Researcher: The target is a DUF1330 domain-containing protein from Cytophagales, with this sequence: MPPTQVYYTLLVYIREGQESIYQDYENKVLPLLPKYKGKLELRLKNSITSPNHPDEIHVVSFPTIADFEAYRNDPKRLSLARLFEASVAKAVLIQGIKVDSESSG

The starting nanobody, numbered sequentially along its chain, is: QVQLQESGGGLVQAGGSLRLSCAASGSISKFNREGWYRQAPGKLRELVAAIFGSGRTDYADSVKGRFTISRDNAKNTVYLQMNSLKAEDTAVYYCNALRLLDGGFEFYWGQGTQVTVSS

Backbone model:
């Protein structure tokens, strides 16, 4: 069986007034993904202000869980963690696999 | 709820040595990175040394070759051996640890210990 990629969805709730710090963090961290064979599949920004919904949603993929764990532990990413702490009120991480919505035929 | 407590700071002559200790109230094996920061009066807090879960270490250029970070998981303690101390090393030194959470980071900070290097 071919290996199945692992998908991670991150729901980000940004602290009021801290959007620019958050963007600085992500602009420095997301480019690290290819080092670990990771891909940024989607990056969505909430187009409607709602206190009950995340401000940004990221979907990333990796060939293996080990690749994702290596990305999370990247020394540069860890060195930037204070920017995340200053800018993100809450984040939720969801691990999954891709499910096809249509078959050929 | 891990707490970090520094010890080993004090007054030392230039060229001397000090060893800082950071004792944790729980297991440090779960931390993804431990480190030492310092802050001199009127300056921003800066990273001095870090040790990662893998055992990798990183140092600020200003302390390379003089400072060594190490970890003793059995004693839940991280050390900073500081040799060949200079007046510019005078600062409050803070122990720091971070643990990965599902969607973010959890930080732990000590209260700080003063290191003063007399010229």
């Amino acid at each position: 069986m071919p290996p199945t990629q692992v998908y991670y969805t991150l729901l980000v709730y940004i602290r009021e007034g801290q959007e620019s710090i958050y963007q600085d963090y992500e602009n420095k961290v997301l480019p690290l993904l290819p080092k670990y064979k990771g891909k940024l599949e989607l990056r969505l920004k909430n187009s409607i202000t709602s206190p009950n919904h995340p401000d940004e949603i990221h979907v990333v993929s990796f060939p293996t869980i080990a690749d994702f764990e290596a990305y999370r532990n990247d020394p540069k990413r860890l060195s930037l963690a204070r920017l995340f702490e200053a800018s993100v009120a809450k984040a939720v991480l969801i691990q999954g696999i891709k499910v096809d919505s249509e078959s050929s035929g | 709820q891990v707490q970090l407590q520094e010890s080993g700071g004090g007054l030392v002559q230039a060229g001397g040595s000090l060893r800082l200790s950071c004792a944790a109230s729980g297991s440090i094996s779960k931390f993804n990175r431990e480190g030492w920061y310092r802050q001199a009066p009127g300056k921003l807090r800066e990273l001095v040394a870090a040790i990662f879960g893998s055992g990798r270490t990183d140092y600020a250029d200003s302390v390379k070759g003089r400072f060594t970070i190490s970890r003793d998981n059995a004693k839940n303690t991280v050390y900073l051996q500081m040799n060949s101390l200079k007046a510019e090393d005078t600062a409050v030194y803070y122990c720091n640890a971070l643990r990965l959470l599902d969607g973010g980071f959890e930080f732990y900070w000590g209260q700080g210990t003063q290191v003063t290097v007399s010229s």

Modeller: All structures and outcomes here are computed predictions, with no laboratory measurement behind them.

Researcher: The first step makes Leu100Ile and Phe107Leu in the binder's CDR3 loop. Leu100 rests against target Arg72, and Phe107 against target Ala81, Arg82 and Glu85. What happens?

Modeller: The pair ranks far worse than the starting design, which remains the reference. The binder can no longer be placed reliably. Isoleucine branches closer to the backbone than leucine and may fit poorly, but losing the ring at 107 could also contribute.

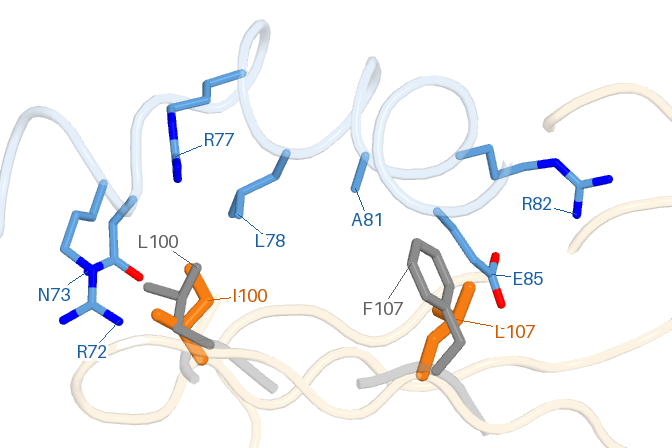
Leu100Ile and Phe107Leu are laid onto the reference pose near target Arg72, Ala81, Arg82 and Glu85, with old side chains gray, new ones orange and target residues blue. Dashes in these pictures mark polar contacts in a single prediction; some don't hold up in repeat predictions, and the text doesn't count them.

Researcher: What about Phe107Leu with Asp102Glu? Asp102, also in CDR3, only grazes target Arg72 and Leu93.

Modeller: They rank about level with the reference, so neither is kept. The longer Glu102 lies against target Leu93, Leu107 retains phenylalanine's partners, and binder Phe105 gains contact with target Tyr25. Leucine can apparently serve at 107, which shifts suspicion for the previous result toward Leu100Ile.

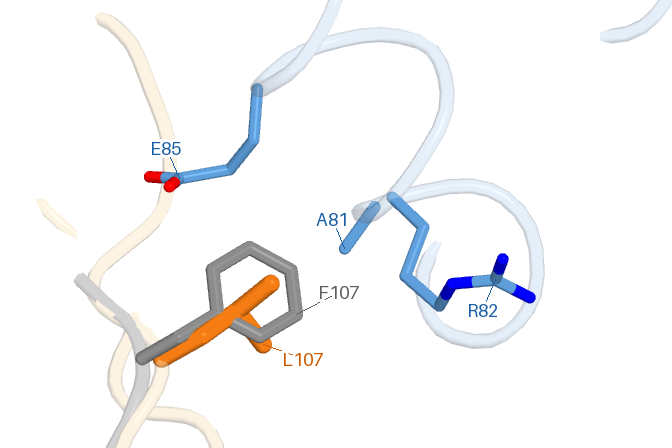
Phe107Leu is shown with target Ala81, Arg82 and Glu85.

Researcher: Phe105 in CDR3 sits against target Arg77, Ala81 and Phe84. How does Phe105Trp fare?

Modeller: Predicted binding is much weaker, and the docking becomes uncertain. Tryptophan is still aromatic, but its double ring may be too large for the space phenylalanine fills.

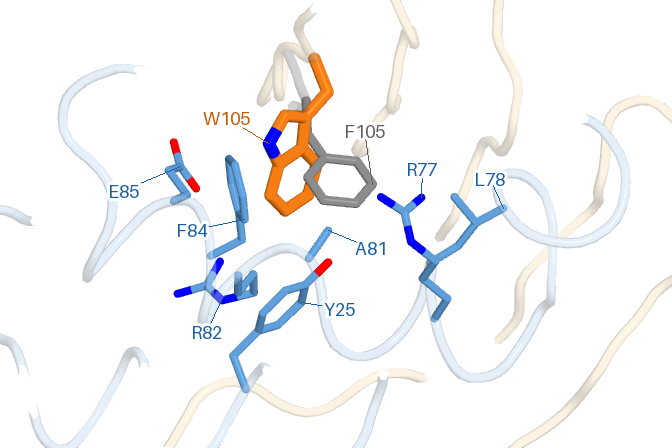
Phe105Trp is laid onto the reference pose among target Tyr25, Arg77, Ala81 and Phe84.

Researcher: In CDR1, Asn32 hydrogen bonds to target Asn73. What does Asn32Tyr do?

Modeller: It scores far below the reference, with no dependable binding arrangement. Tyrosine carries its polar group much farther from the backbone, so it probably cannot reproduce the short amide's bond.

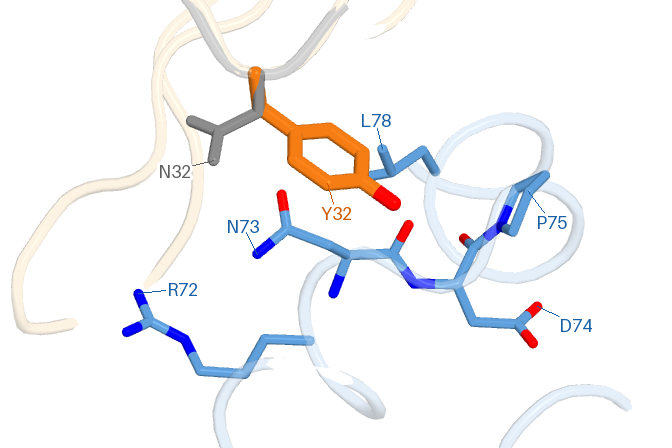
Asn32Tyr is overlaid on the reference pose near target Arg72, Asn73 and Pro75.

Researcher: Next are Arg56Trp and Leu100Thr. Arg56, in CDR2, touches target Pro75, while Leu100 meets target Arg72.

Modeller: Together they are expected to reduce affinity sharply. The complex is too uncertain to read contacts from. Threonine offers less nonpolar surface for the target arginine's carbon chain, and tryptophan adds rigid bulk at 56. Either could be responsible.

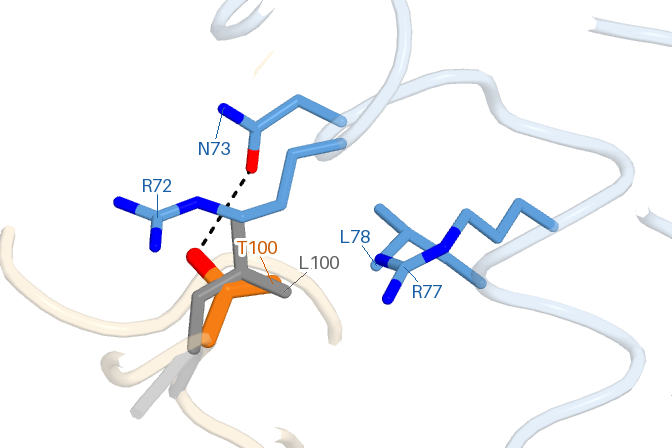
Leu100Thr appears with target Arg72, Asn73, Arg77 and Leu78.

Researcher: Suppose Asn32Gly accompanies Phe107Leu, changing the partner of target Asn73 and the ring beside target Ala81, Arg82 and Glu85?

Modeller: That variant comes out far behind in the prediction, without a settled position on the target. Since Leu107 is tolerated alongside Glu102, glycine is the likelier cause: it removes the amide and may loosen CDR1.

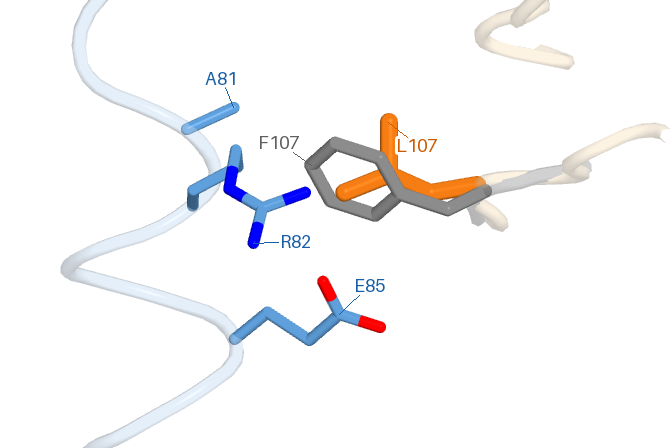
Phe107Leu is laid onto the reference pose beside target Ala81, Arg82 and Glu85.

Researcher: And Leu100Ile with Phe107Gln, altering the contacts with target Arg72 and with target Ala81, Arg82 and Glu85?

Modeller: The combination ranks worse, and its placement is unreliable. Glutamine puts a polar amide where a nonpolar ring lay, but with Ile100 also present, the loss cannot be assigned to either.

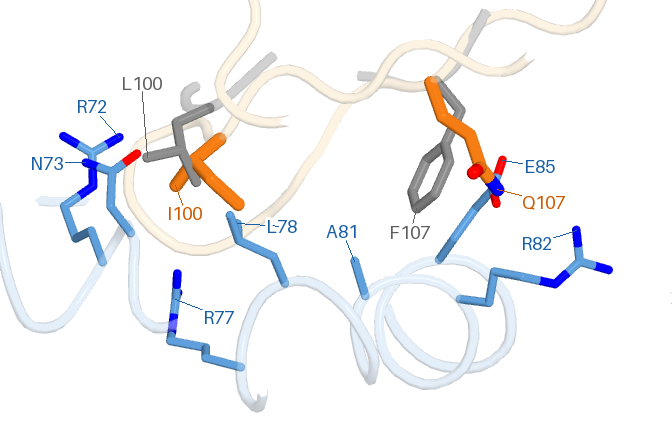
Leu100Ile and Phe107Gln are overlaid on the reference pose near target Arg72, Ala81, Arg82 and Glu85.

Researcher: What does Phe107Asn do alone, replacing that same ring on target Ala81, Arg82 and Glu85?

Modeller: Predicted binding is weaker, again with no trustworthy docking. This isolates position 107. Although two of its target neighbours are charged, it probably covers their carbon chains and the alanine, a job that suits a short, polar asparagine poorly.

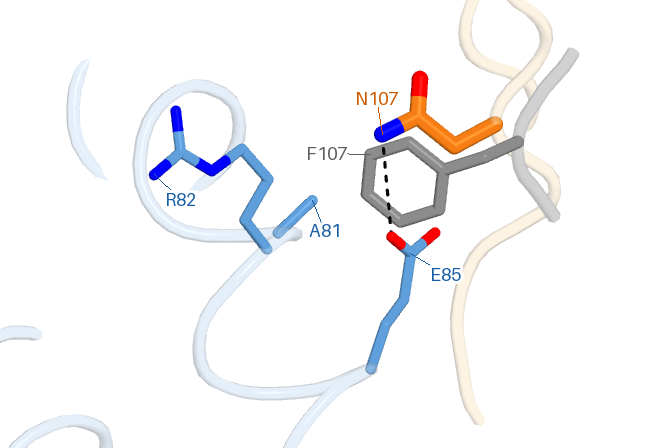
Phe107Asn is shown beside target Ala81, Arg82 and Glu85.

Researcher: Then Phe105Ile, at the residue touching target Arg77, Ala81 and Phe84?

Modeller: It falls far below the reference in score, and the binding arrangement is left unresolved. Taken with the tryptophan result, this suggests that hydrophobicity alone is insufficient here, and that phenylalanine's size and flat shape both matter.

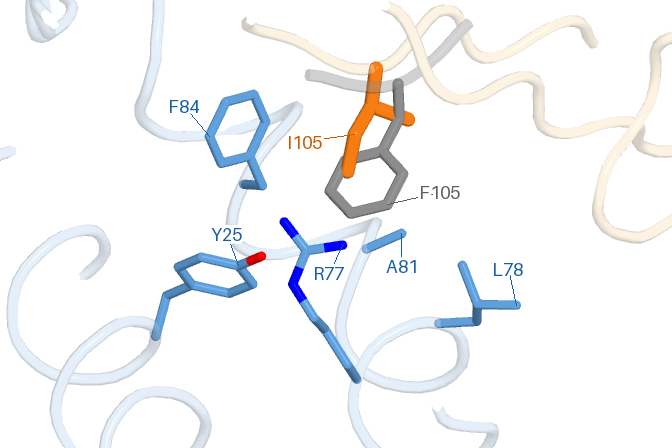
Phe105Ile is shown among target Tyr25, Arg77, Ala81 and Phe84.

Researcher: Leu101 in CDR3 makes a backbone hydrogen bond to target Arg72. How does Leu101Val compare?

Modeller: It ranks better and becomes the reference. Val101 keeps the same backbone bond, so the contacts do not explain the gain. Valine's branching near the backbone might help hold the loop in a suitable shape.

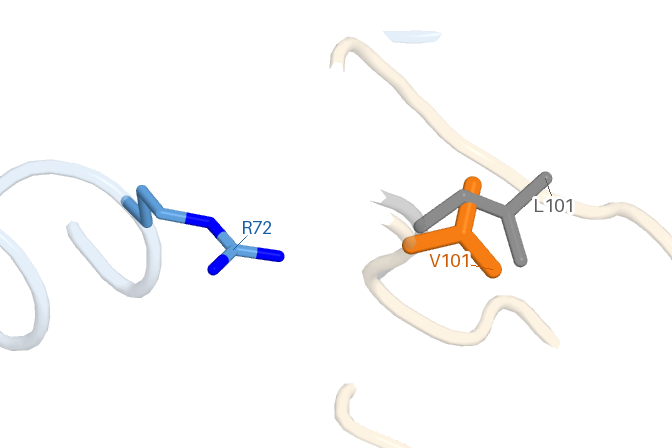
Leu101Val is shown with target Arg72.

Researcher: On that reference, the step is Leu98Val with Phe107Leu. Leu98, in CDR3, only brushes target Leu78 and Ala81, and Phe107 still meets target Ala81, Arg82 and Glu85.

Modeller: This is expected to enhance affinity greatly, and both mutations join the reference. Val98 settles against target Ala81, while Leu107 keeps the ring's partners. In CDR1, Asn32 gains contact with target Leu78, and Arg33 now touches and hydrogen bonds to target Ser79. The smaller side chains may let the binder sit closer to this helix, though neither mutation is tested alone.

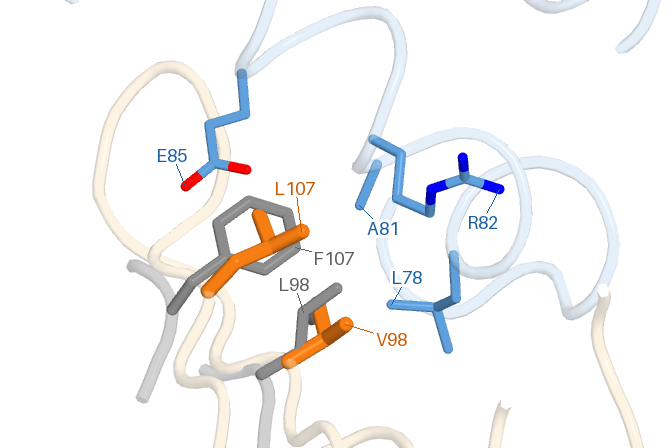
Leu98Val and Phe107Leu are shown with target Leu78, Ala81, Arg82 and Glu85.

Researcher: What about Arg33Asn with Leu107Lys? Arg33 lies against target Leu78 and Ser79, bonding to the serine, and Leu107 covers target Ala81, Arg82 and Glu85.

Modeller: The variant ranks far worse, and no clear docking emerges. Asparagine may be too short to replace arginine's packing. Lysine could in principle pair with target Glu85, but it also brings positive charge near target Arg82. Their effects cannot be separated.

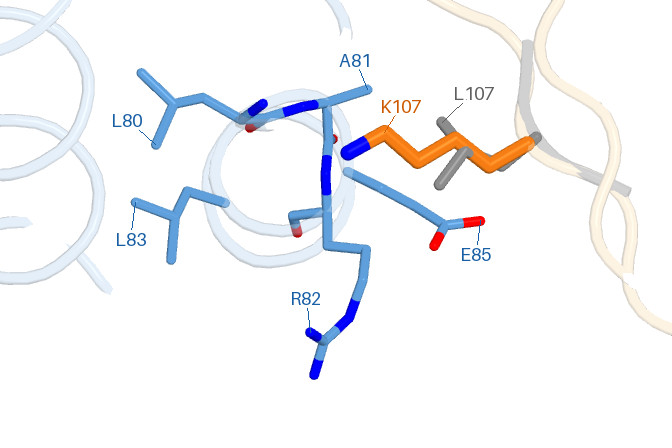
Leu107Lys is laid onto the reference pose near target Ala81, Arg82 and Glu85.

Researcher: And Arg33Asp with Leu107His, at those same contacts with target Leu78 and Ser79, and with target Ala81, Arg82 and Glu85?

Modeller: Predicted binding is much weaker, with the binder's position in doubt. Aspartate puts a short, charged group by the target leucine, and histidine is more polar than Leu107. Either may sacrifice nonpolar contact.

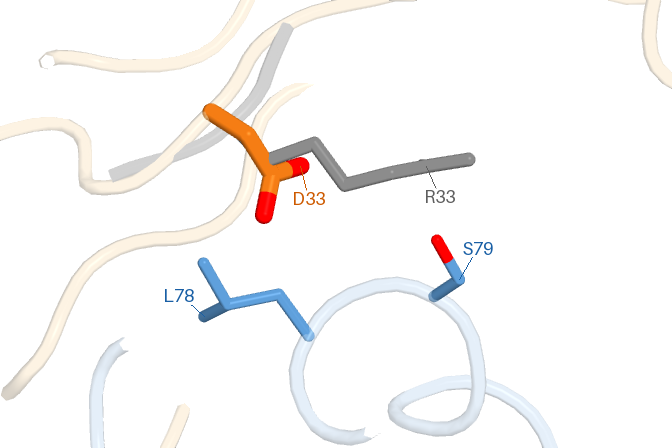
Arg33Asp is overlaid on the reference pose beside target Leu78 and Ser79.

Researcher: Next come Arg56Asn and Gly103Phe. Arg56 touches target Pro75, while Gly103 in CDR3 just skims target Leu10, Phe84, Ala91 and Leu93.

Modeller: They come out behind in the prediction. Phe103 nestles against target Leu10, Phe68, Tyr71 and Leu93 and makes a backbone hydrogen bond to target Arg77. However, Asn56 has no consistent contact, and the backbone bond to target Arg72 moves from Val101 to Asp102. The lost proline contact or a shifted loop may outweigh the added packing.

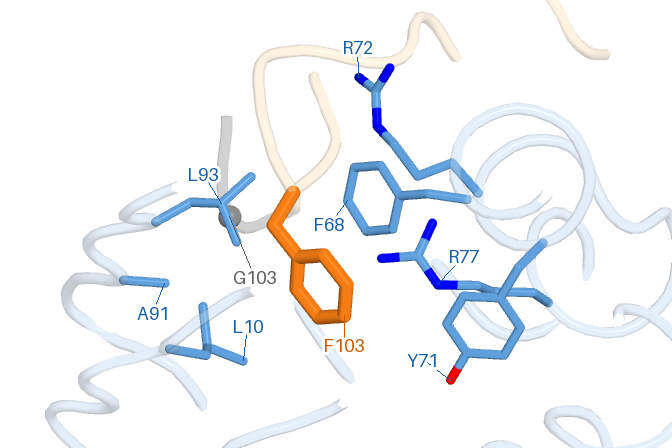
Gly103Phe is shown among target Leu10, Phe68, Tyr71, Arg77 and Leu93.

Researcher: How about Gly104Pro with Leu107Val? Gly104 in CDR3 lightly touches target Phe84, and Leu107 spans target Ala81, Arg82 and Glu85.

Modeller: That pair scores below the reference. Pro104 contacts target Leu10, Phe84 and Ala91, and binder Gly103 gains a backbone bond to target Arg72, but Val107 reaches only target Glu85. Valine may be too short, or proline may constrain the loop unfavorably.

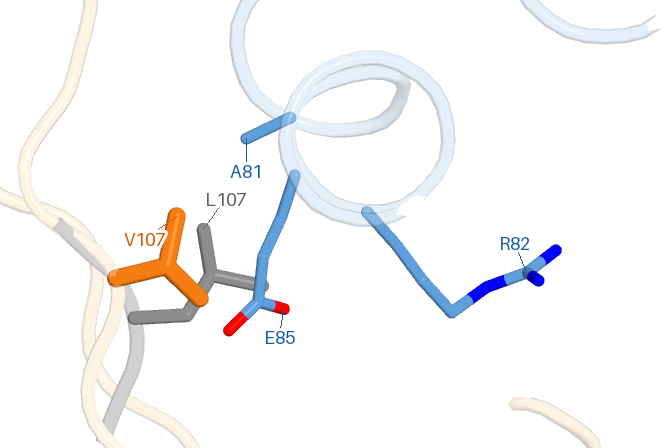
Leu107Val appears with target Ala81, Arg82 and Glu85.

Researcher: Now Arg33Met with Arg99Lys. Arg33 touches target Leu78 and Ser79 and hydrogen bonds to the latter, while Arg99 in CDR3 has no regular target partner.

Modeller: Predicted binding is stronger, and both are carried into the reference. Met33 retains both neighbours without the hydrogen bond, framework Leu47 gains contact with target Ser79, and Lys99 also makes no lasting contact. A long, uncharged side chain plausibly suits the target leucine, which would fit the results with short, polar replacements. Still, Lys99 could contribute indirectly.

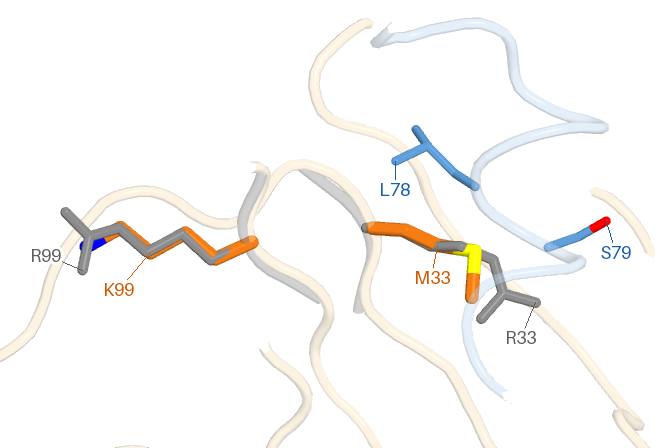
Arg33Met and Arg99Lys are shown with target Leu78 and Ser79.

Researcher: What of Asn32Asp with Phe105Val? Asn32 bonds to target Asn73 and touches target Leu78, and Phe105 now lies among target Tyr25, Arg77, Leu78, Ala81 and Phe84.

Modeller: They rank far worse and are not kept. Asp32 still touches target Leu78 but loses the hydrogen bond, perhaps because it lacks asparagine's side-chain donor. Val105 retains only target Ala81. In the framework, Tyr37 loses contact with target Arg82, and Trp109 loses its hydrogen bond to target Glu85. Both mutations plausibly contribute, given the earlier results at these positions.

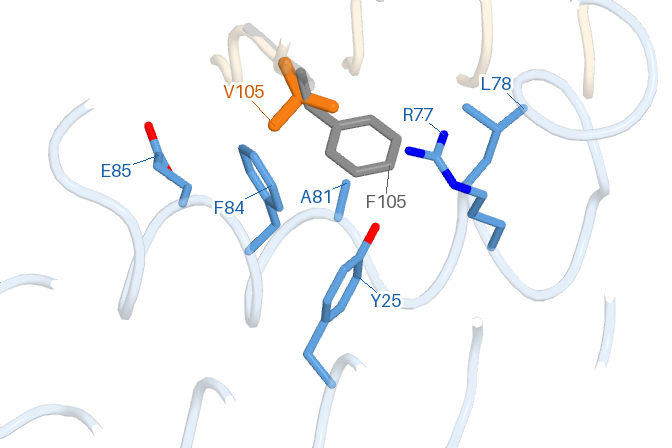
Phe105Val is shown among target Tyr25, Arg77, Leu78, Ala81 and Phe84.

Researcher: Which design is best overall?

Modeller: The one carrying Arg33Met, Leu98Val, Arg99Lys, Leu101Val and Phe107Leu. It ranks far better than the start, and its interface is predicted with confidence. Its sequence is: QVQLQESGGGLVQAGGSLRLSCAASGSISKFNMEGWYRQAPGKLRELVAAIFGSGRTDYADSVKGRFTISRDNAKNTVYLQMNSLKAEDTAVYYCNAVKLVDGGFELYWGQGTQVTVSS

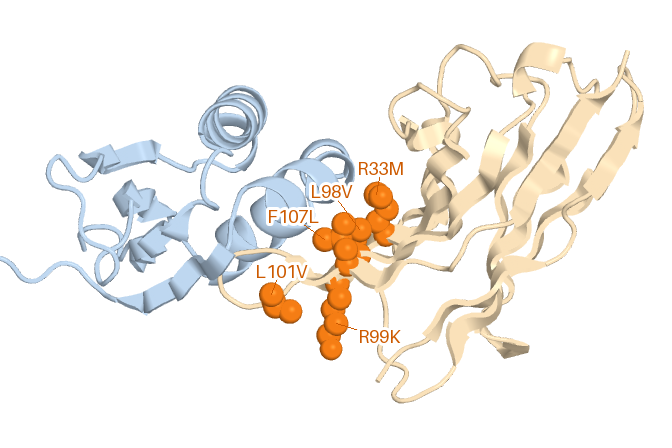
The whole final complex shows the target in pale blue and the binder in pale orange, with side chains that differ from the start as orange spheres.

Researcher: What does this target want from a binder?

Modeller: The predictions favor closely fitted, mostly nonpolar contact along the target's helical surface from Arg72 to Glu85. At its centre, binder position 105 favors phenylalanine, set among target Tyr25, Arg77, Leu78, Ala81 and Phe84. Position 107 favors leucine, or phenylalanine, across target Ala81, Arg82 and Glu85. Valine suits 98 beside target Ala81, leucine suits 100 against target Arg72, Asn73 and Leu78, and a long side chain such as methionine suits 33 over target Leu78 and Ser79.

The favored polar anchors are binder Asn32 bonding to target Asn73, the backbone of Val101 to target Arg72, and Trp109 to target Glu85. Binder Phe52 and Arg56 cover target Pro75, while framework Tyr37 and Leu47 meet target Arg82 and Ser79.

The predictions argue against replacing Phe105 or Asn32, and against polar side chains at 107. With less certainty, because those mutations come in pairs, they also disfavor isoleucine or threonine at 100, short polar residues at 33, replacing Arg56, and filling out the glycines at 103 and 104, where extra contacts come with no predicted gain.